Side-chain swaps in a minibinder against an Acinetobacter AraC family protein

The starting design was a 75-residue minibinder with two helices, modelled against an AraC family helix-turn-helix regulatory protein from the Acinetobacter calcoaceticus/baumannii complex. Nothing was measured in a laboratory: all structures and outcomes were computed.

Target sequence: MHYPNITKKICEQFIVHQIRDGNEIQHQPISKHSKKLDLPIQEVLRLMENNINEPLKISEIAQHVKLQSRTLERLFKIHLQISPKEYYLKLRLTHAQNLLKQSTLSISNIALACGFCNVSSFTKAYKAFFNYSPKFERNILDFAH

Starting binder sequence: SDPILERALEEYKERQRRISEAIAKVMEVYDREVAEYGTVNTPRAVRLAQILSAMLSEEVAINRIIVAIEEVLAQ

Co-folded model of the target and the binder:
Amino acid sequence: MHYPNITKKICEQFIVHQIRDGNEIQHQPISKHSKKLDLPIQEVLRLMENNINEPLKISEIAQHVKLQSRTLERLFKIHLQISPKEYYLKLRLTHAQNLLKQSTLSISNIALACGFCNVSSFTKAYKAFFNYSPKFERNILDFAH
Amino acid sequence: SDPILERALEEYKERQRRISEAIAKVMEVYDREVAEYGTVNTPRAVRLAQILSAMLSEEVAINRIIVAIEEVLAQ
Repeated sequence: MHYPNITKKICEQFIVHQIRDGNEIQHQPISKHSKKLDLPIQEVLRLMENNINEPLKISEIAQHVKLQSRTLERLFKIHLQISPKEYYLKLRLTHAQNLLKQSTLSISNIALACGFCNVSSFTKAYKAFFNYSPKFERNILDFAH
Repeated sequence: SDPILERALEEYKERQRRISEAIAKVMEVYDREVAEYGTVNTPRAVRLAQILSAMLSEEVAINRIIVAIEEVLAQ
């Protein structure tokens, strides 16, 4: 999912025309002209949510929202107090938990659906985050019957 | 080529380097405050975070201008 490209292209062309006309954006803070573009954290969150099964690298996410990776890391640190990589992993594991609770998919298929390359890495990450294994999560529902 | 846009590009890249260096210095002060008190919620840490947020907004704006110029020059 992308920003509305037409609106961004119009804003970018306006900036370039101001520069070419000798009306550089130097009498106002540059951030004043970009307030309609917002800090892109929400854009990044939507991109992550739409790419659970094939996770993007943080560098690819930064490229999609037209930021340096360093800037993206700093934005997450200041606004969310968590790295983008850790947030994305948390999001994927939360999706995996929902699938474990709400479907009959195998643990292997859930790991794949949440972008893990194998069950071992999925199980380790899941247990590190939730303090119990995916198998235990599944068996809680079975045990309650 | 477009010598007006090329000069503007060089200027905006220099501004980006300067703001990025300034952010790094303020981030060091912020990191020391958070490490010393174990929280992001001291009055000084909150003020530093607000300053950093404004500086990051400026860096984002500068980067957007750089990308716009580069896209036109690549045509």

Both binder helices lay against the target helix bearing T71, R74, L75, K77 and I78. Binder I23, M27, Y30, L52 and L56 made nonpolar contacts there, flanked by polar ones from S20, D31 and E59. Further along, the second helix crossed target K66 and L67, and both ends of the binder reached the target's N-terminal region. Each variant was built on, and compared with, the best design so far, called the incumbent. Swaps always refer to the binder.

1. The first variant was D31P/I65Y/E71K. D31 had formed a salt bridge with target K77, I65 had rested on target I15 and I25, and E71 had paired with target K66 while lying near the like-charged E12. The modelled interaction got much weaker, and no reliable pose emerged. Proline removes the charge and tends to disrupt a helix, while lysine could repel target K66, but the effects could not be separated.

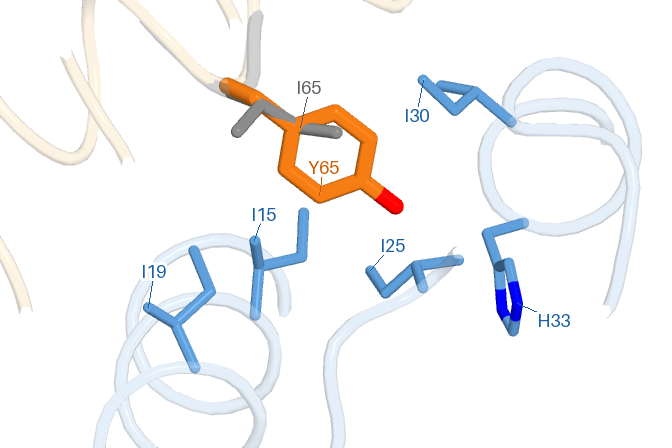
I65Y on the incumbent's pose near target I15, I25 and I30, with the old side chain gray, the new one orange and target residues blue. Throughout, dashed lines are the polar contacts of just the one model drawn; only those that persist from model to model count as bonds in the text.

2. I23Q/L56W/E59W altered the residues around target R74. I23 had leaned on that arginine, L56 had nestled among target R74, L75 and I78, and E59 had bonded to target T71 and R74. The set was predicted to weaken binding greatly. The binder's placement became uncertain, perhaps because two tryptophans were too bulky for this closely packed patch.

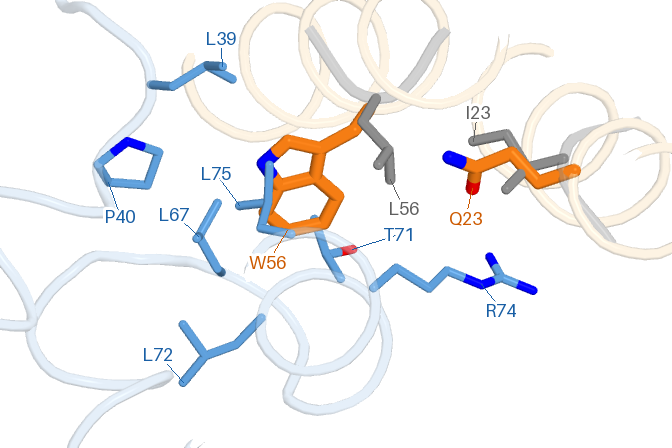
L56W and I23Q on the incumbent's pose, with target T71, R74 and L75.

3. S57K replaced a second-helix serine that grazed target S31. Predicted binding was essentially unchanged, and the starting design remained the incumbent. The lysine found no lasting partner. Binder I69 and V72 lost their packing on target I19 and V16, suggesting that those contacts contributed little.

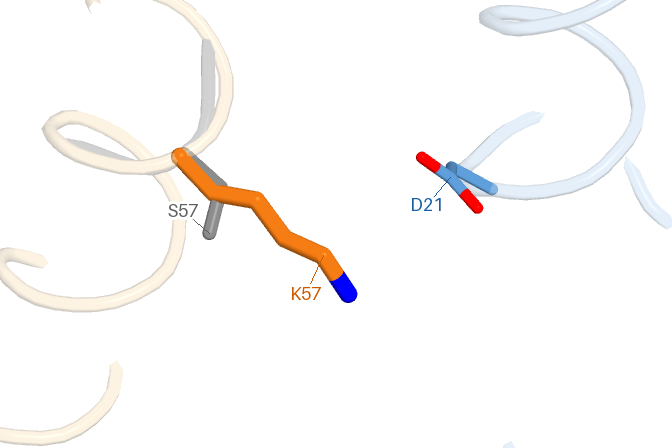
S57K and target D21, with the old binder overlaid on the variant's pose.

4. In S20F/R64I/V67I, the outgoing S20 had hydrogen-bonded to target R70 and R74. R64 had brushed target P40, E43, V65 and K66, and V67 had lain against that same lysine. The combination was computed to be highly unfavorable and gave no dependable pose. Phenylalanine cannot replace the serine's hydrogen bonds, which was one plausible cause.

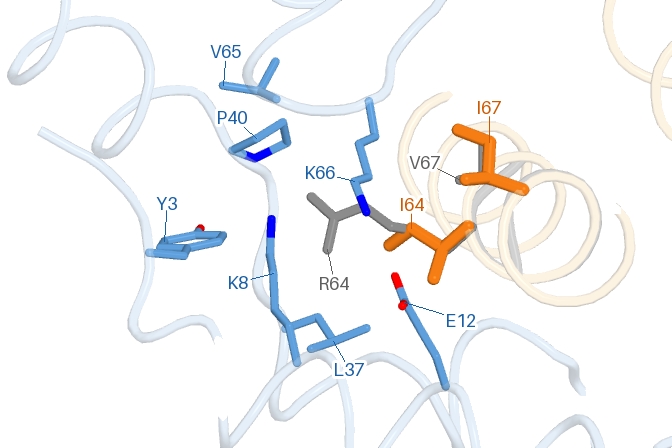
R64I and V67I on the incumbent's pose, near target P40, V65 and K66.

5. Next came L5M/Q16K/E58T. L5 had contacted target V16, I19 and R20, Q16 had just reached target Q68, and E58 had rested on target I30 while bonding to the backbone of target S31. The modelled interaction weakened, and the binder could not be placed with confidence. Lysine may have been unwelcome near target R70, or threonine too short to replace the glutamate.

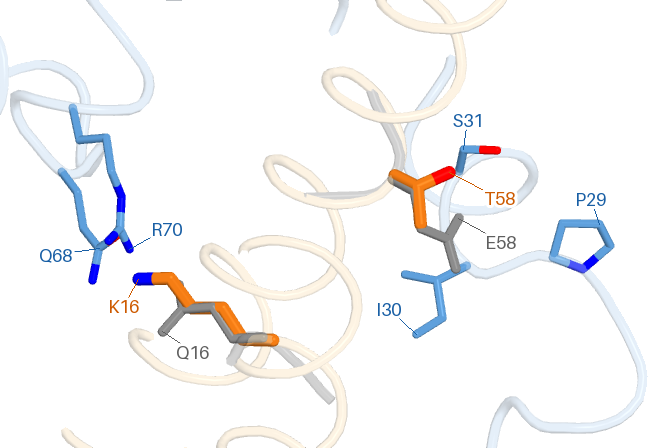
E58T and Q16K on the incumbent's pose, with target I30, S31, Q68 and R70.

6. S20D/A49R/V60I changed the serine bonded to target R70 and R74, an alanine at the edge of target I78, and a valine resting on target L67. These swaps were predicted to strengthen binding, and the variant became the incumbent. D20 formed salt bridges with both arginines, R49 lay against target I78, and I60 reached target T71 and L75 as well as L67. Binder V40, in the loop, also met target Q81. Better charge matching and fuller packing were both likely contributors, though no swap was isolated.

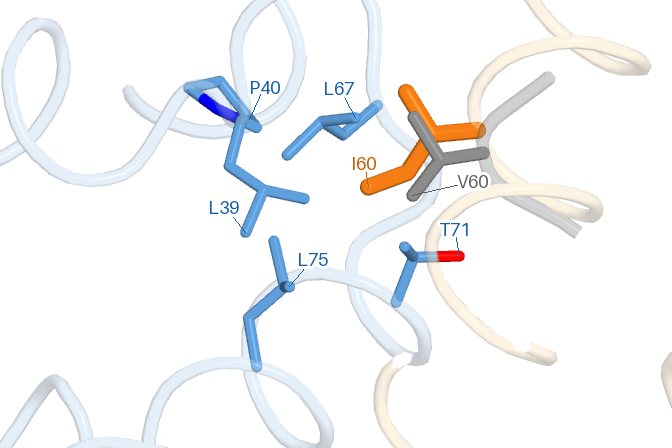
V60I with target L67, T71 and L75.

7. A24E put an acid on the first helix, where alanine had skimmed target R74. The computed effect was neutral, and the swap was dropped. E24 did form a salt bridge with the arginine, but binder D20 and E59 already paired with it, so another acid may have had little to add.

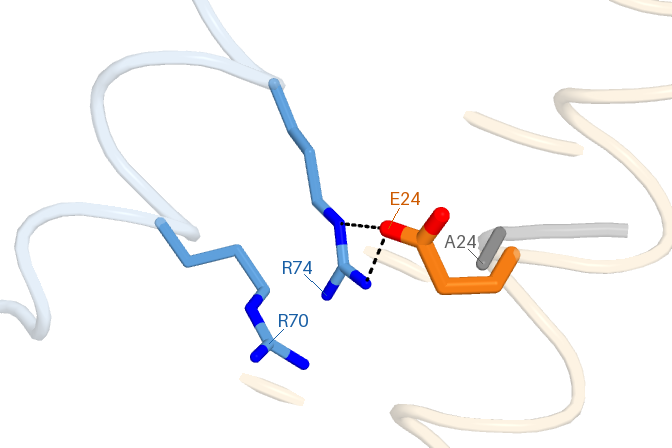
A24E beside target R70 and R74.

8. D20A/L52K/A61V replaced the aspartate paired with target R70 and R74, a leucine covering target I78, and an alanine lightly touching target I30 and S34. Predicted binding fell sharply, and no trustworthy pose remained. Losing the acid and placing a charge against a hydrophobic side chain could each have been costly.

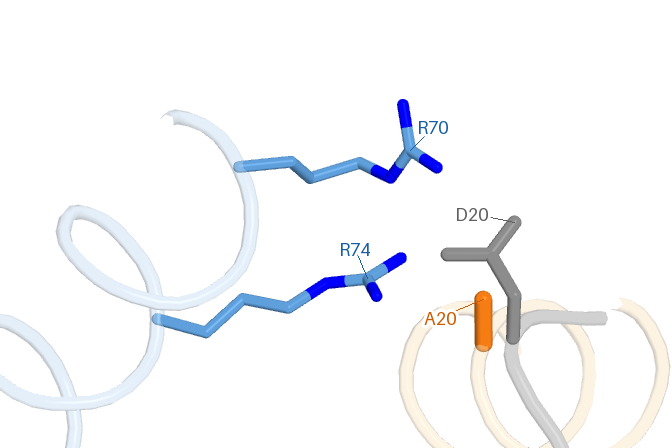
D20A on the incumbent's pose, facing target R70 and R74.

9. E11Y/L56A/E59V combined a position lacking stable contacts with two central ones. L56 had sat among target R74, L75 and I78, and E59 had bonded to target T71 and R74. The modelled interaction became far weaker, with the binder's position unresolved. Alanine probably left a cavity, and valine cannot make the polar bonds. Positions 56 and 59 had also changed together in variant 2, so their separate importance stayed unknown.

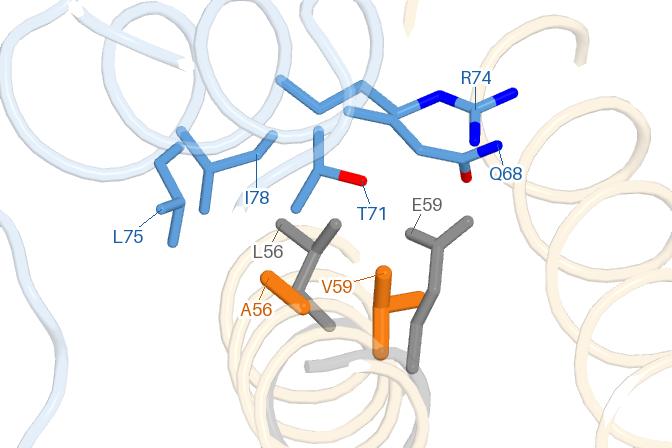
L56A and E59V on the incumbent's pose, with target T71, R74, L75 and I78.

10. L5M/R49Y/I65V exchanged residues that had rested, respectively, on target V16, I19 and R20, on target I78, and on target I15 and I30. Binding was predicted to stay about the same, so the incumbent stood. The pose shifted, and Y49 contacted target H33, I78 and H79, hydrogen-bonding to the last. M5 and V65 held no steady contacts. Either the gains offset the losses or neither mattered much.

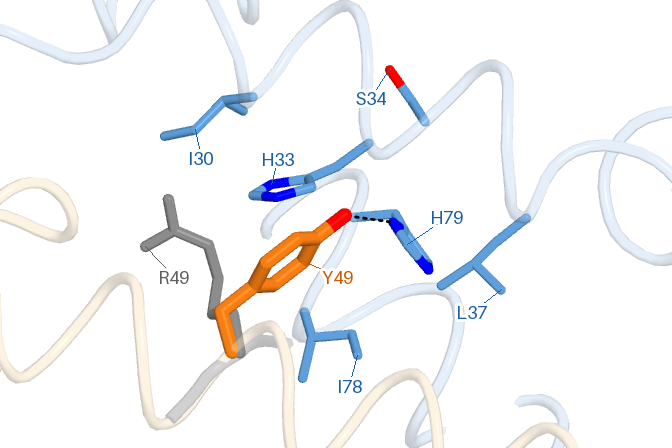
R49Y with target H33, I78 and H79, the old binder overlaid on the variant's pose.

11. Before Q16H/N63L/I65L, Q16 had grazed target Q68, N63 had bonded to the backbone of target K66, and I65 had touched target I15 and I30. The modelled interaction held level, and the set was not kept. H16 stayed marginal, L63 only brushed target Q68 and T71, and L65 added target I19. Extra packing may have balanced the lost hydrogen bonds of N63 and of binder E59 to target T71.

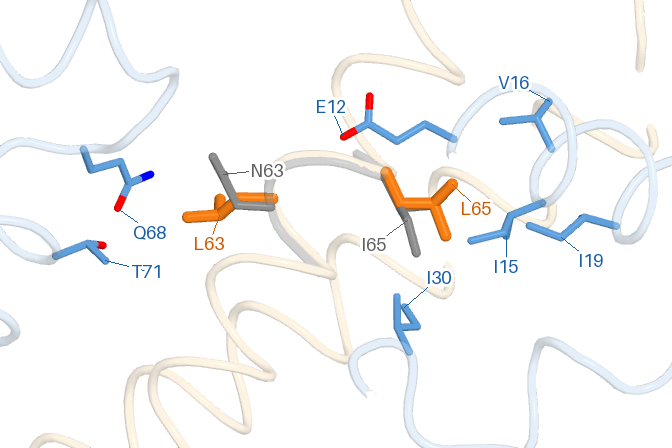
I65L and N63L, with target I15, I19, I30, Q68 and T71.

12. V72I enlarged a residue near the binder's C-terminus that had slight contact with target V16 and R20. It made no appreciable difference to predicted binding and was set aside. I72 settled against target V16 while binder L5 lost that contact, apparently trading one for the other.

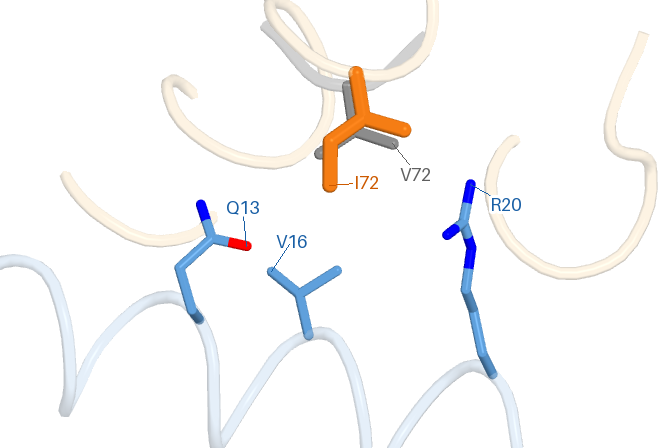
V72I near target Q13, V16 and R20.

13. N63Y placed a ring where asparagine had hydrogen-bonded to the backbone of target K66. The modelled interaction got stronger, making this variant the incumbent. Y63 lay along target K66, L67 and Q68, and binder R64 took over the bond to the backbone. The broad ring probably covered this loop better than either asparagine or the leucine of variant 11. As the only swap, it could be credited with the gain.

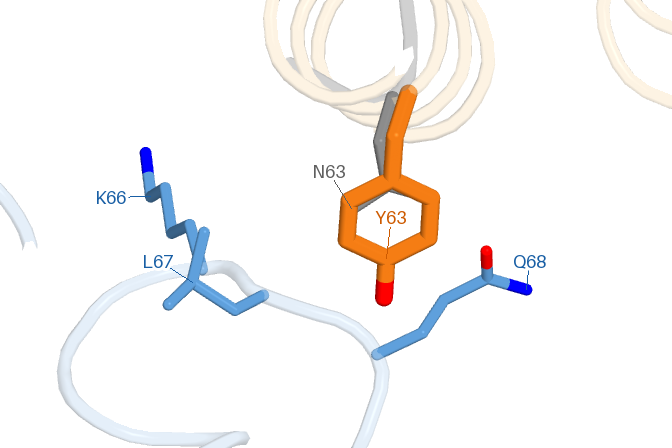
N63Y against target K66, L67 and Q68.

14. S57K was tried on this incumbent, in which the serine touched target L37. The computed effect was negligible, and the swap was not adopted. As in variant 3, the long, flexible lysine found no stable partner.

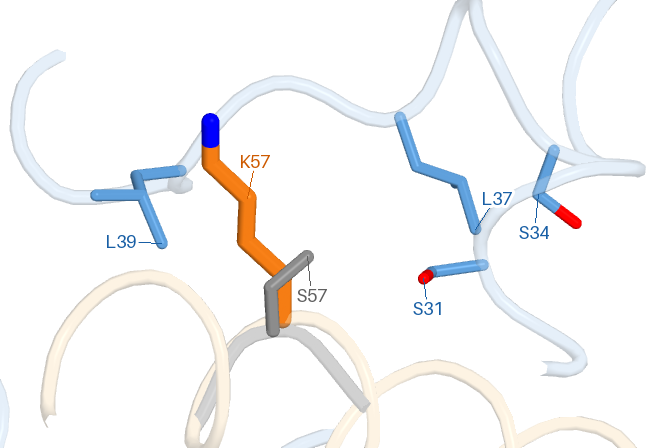
S57K near target S31, S34, L37 and L39.

15. E11K/A24L/L52M changed a glutamate without lasting contacts, the alanine beside target R74, and the leucine on target I78. The trio was computed to be unfavorable. K11 remained free, L24 hardly reached the arginine, and M52 still covered the isoleucine. However, the pose moved, separating binder M27 from target I78 and breaking the salt bridge of binder E59 to target R74. A looser central fit may have been responsible, but the contacts did not reveal which swap caused it.

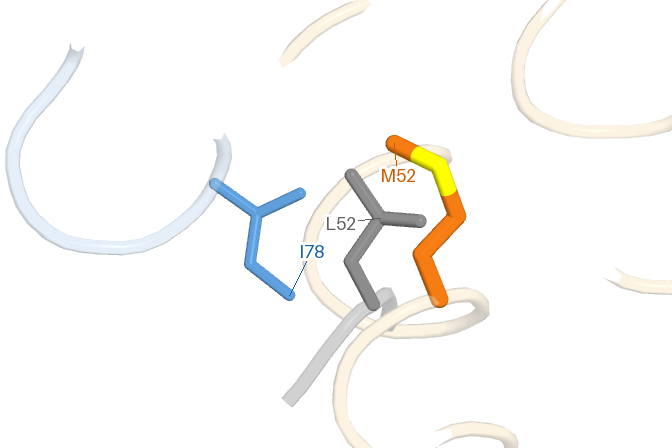
L52M beside target I78.

16. D20E lengthened the acid that bridged target R70 and R74. Predicted binding neither rose nor fell appreciably, and aspartate was retained. E20 hydrogen-bonded to target Q68 instead, and binder E59 also lost its pairing with R74, while binder A68 and I69 gained packing on target E12 and I19. These particular salt bridges therefore seemed replaceable.

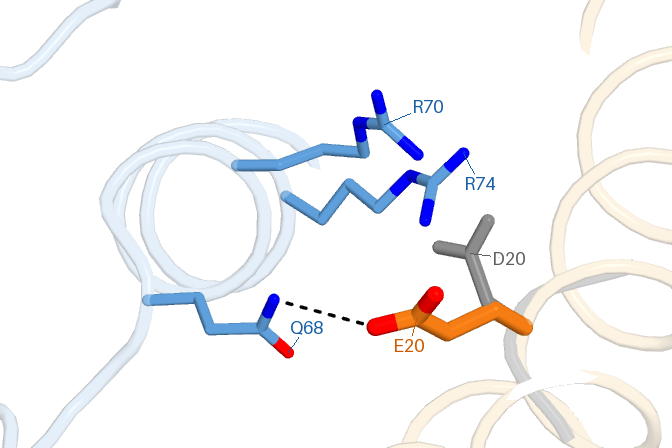
D20E with target Q68, R70 and R74.

17. I69V shortened a second-helix residue that by then had no stable contact. The modelled interaction was about as strong as before, leaving the incumbent in place. V69 merely skimmed target I19, consistent with a peripheral role.

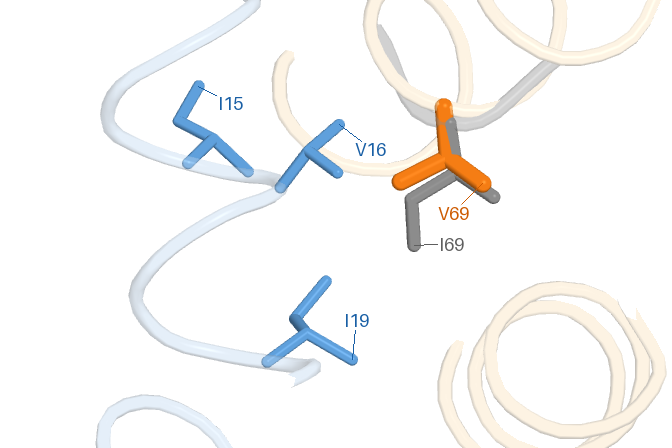
I69V near target I15, V16 and I19.

18. R15G/A24G/Y30E fell entirely in the first helix. Neither R15 nor Y30 was steadily touching the target, and A24 only grazed target R74. The swaps were predicted to weaken binding. The new residues added no contacts, but the pose shifted, and binder M27 and V40 came away from target I78 and Q81. Two glycines may have loosened the helix that supports the interface.

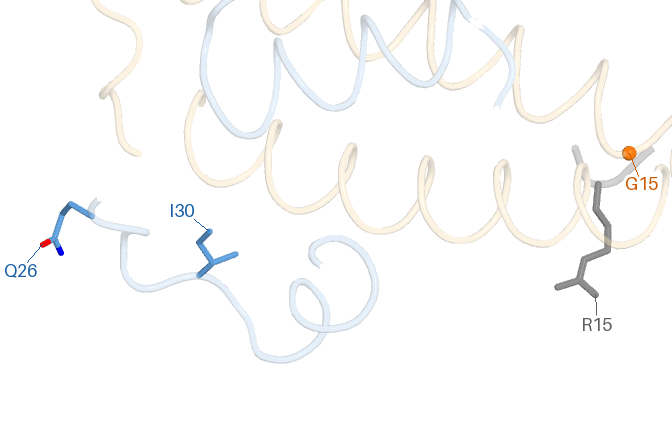
R15G with target Q26 and I30.

19. Y12H/Q16D/S57K replaced a tyrosine with no steady contact, a glutamine now hydrogen-bonded to target Q68, and the serine on target L37. The combination was computed to be favorable and became the incumbent. In a shifted pose, H12 stayed free, D16 kept the bond to Q68, and K57 formed a salt bridge with target D38. Binder E59 exchanged its pairing with target R74 for a hydrogen bond to Q68. Since S57K alone had twice been neutral, any benefit from it probably depended on the accompanying swaps and the new pose.

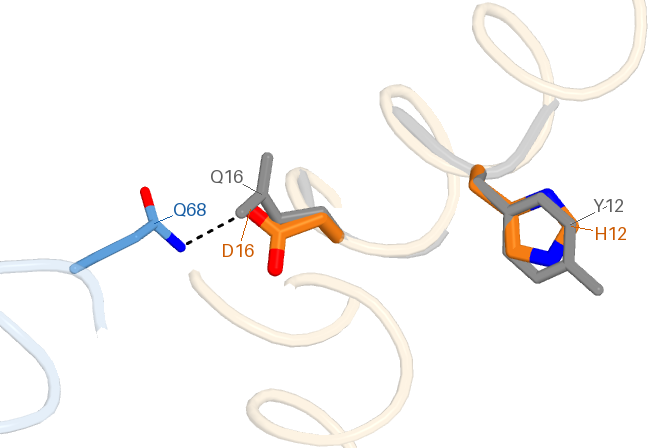
Y12H and Q16D with target Q68, the old binder overlaid on the variant's pose.

Variant 19 was the best design overall. It carried Y12H/Q16D/S20D/A49R/S57K/V60I/N63Y and was predicted to bind far more strongly than the starting design, with a confidently modelled interface.

Final binder sequence: SDPILERALEEHKERDRRIDEAIAKVMEVYDREVAEYGTVNTPRAVRLRQILSAMLKEEIAIYRIIVAIEEVLAQ

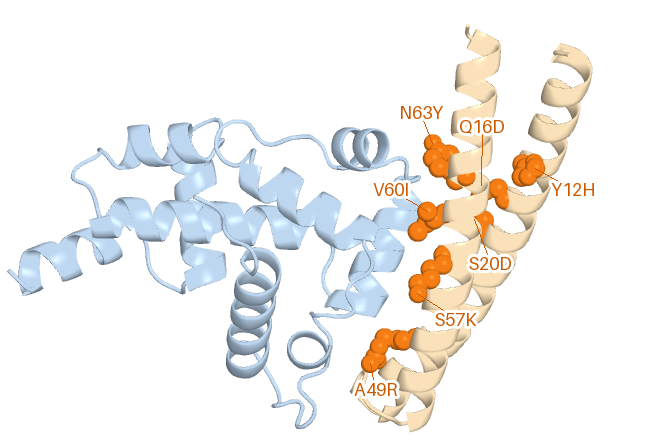
The final complex, with the target pale blue, the binder pale orange and side chains that differ from the start as orange spheres.

The predictions favored a binder centred on the target's surface from K66 to I78. Hydrophobic side chains at binder I23, M27, L52, L56 and I60 covered target L67, T71, L75, I78 and the nonpolar stem of R74, with binder R49 also lying on I78. An aromatic ring at binder position 63 suited the target's K66–Q68 loop, the only gain traced to a single swap, and binder R64 bonded to the neighbouring backbone. Around this core, the favored design matched polar partners: binder D20 with target R70 and R74, D31 with target K77, D16 with target Q68, E59 with target Q68 and T71, and K57 with target D38.

The predictions disfavored sets that made binder positions 56 and 59 much larger or smaller, made position 20 nonpolar, put a charge at 52, or introduced proline or glycine into the first helix, although each warning came from combined swaps. Another acid beside target R74, or small adjustments to packing on the target's N-terminal region, brought no predicted gain.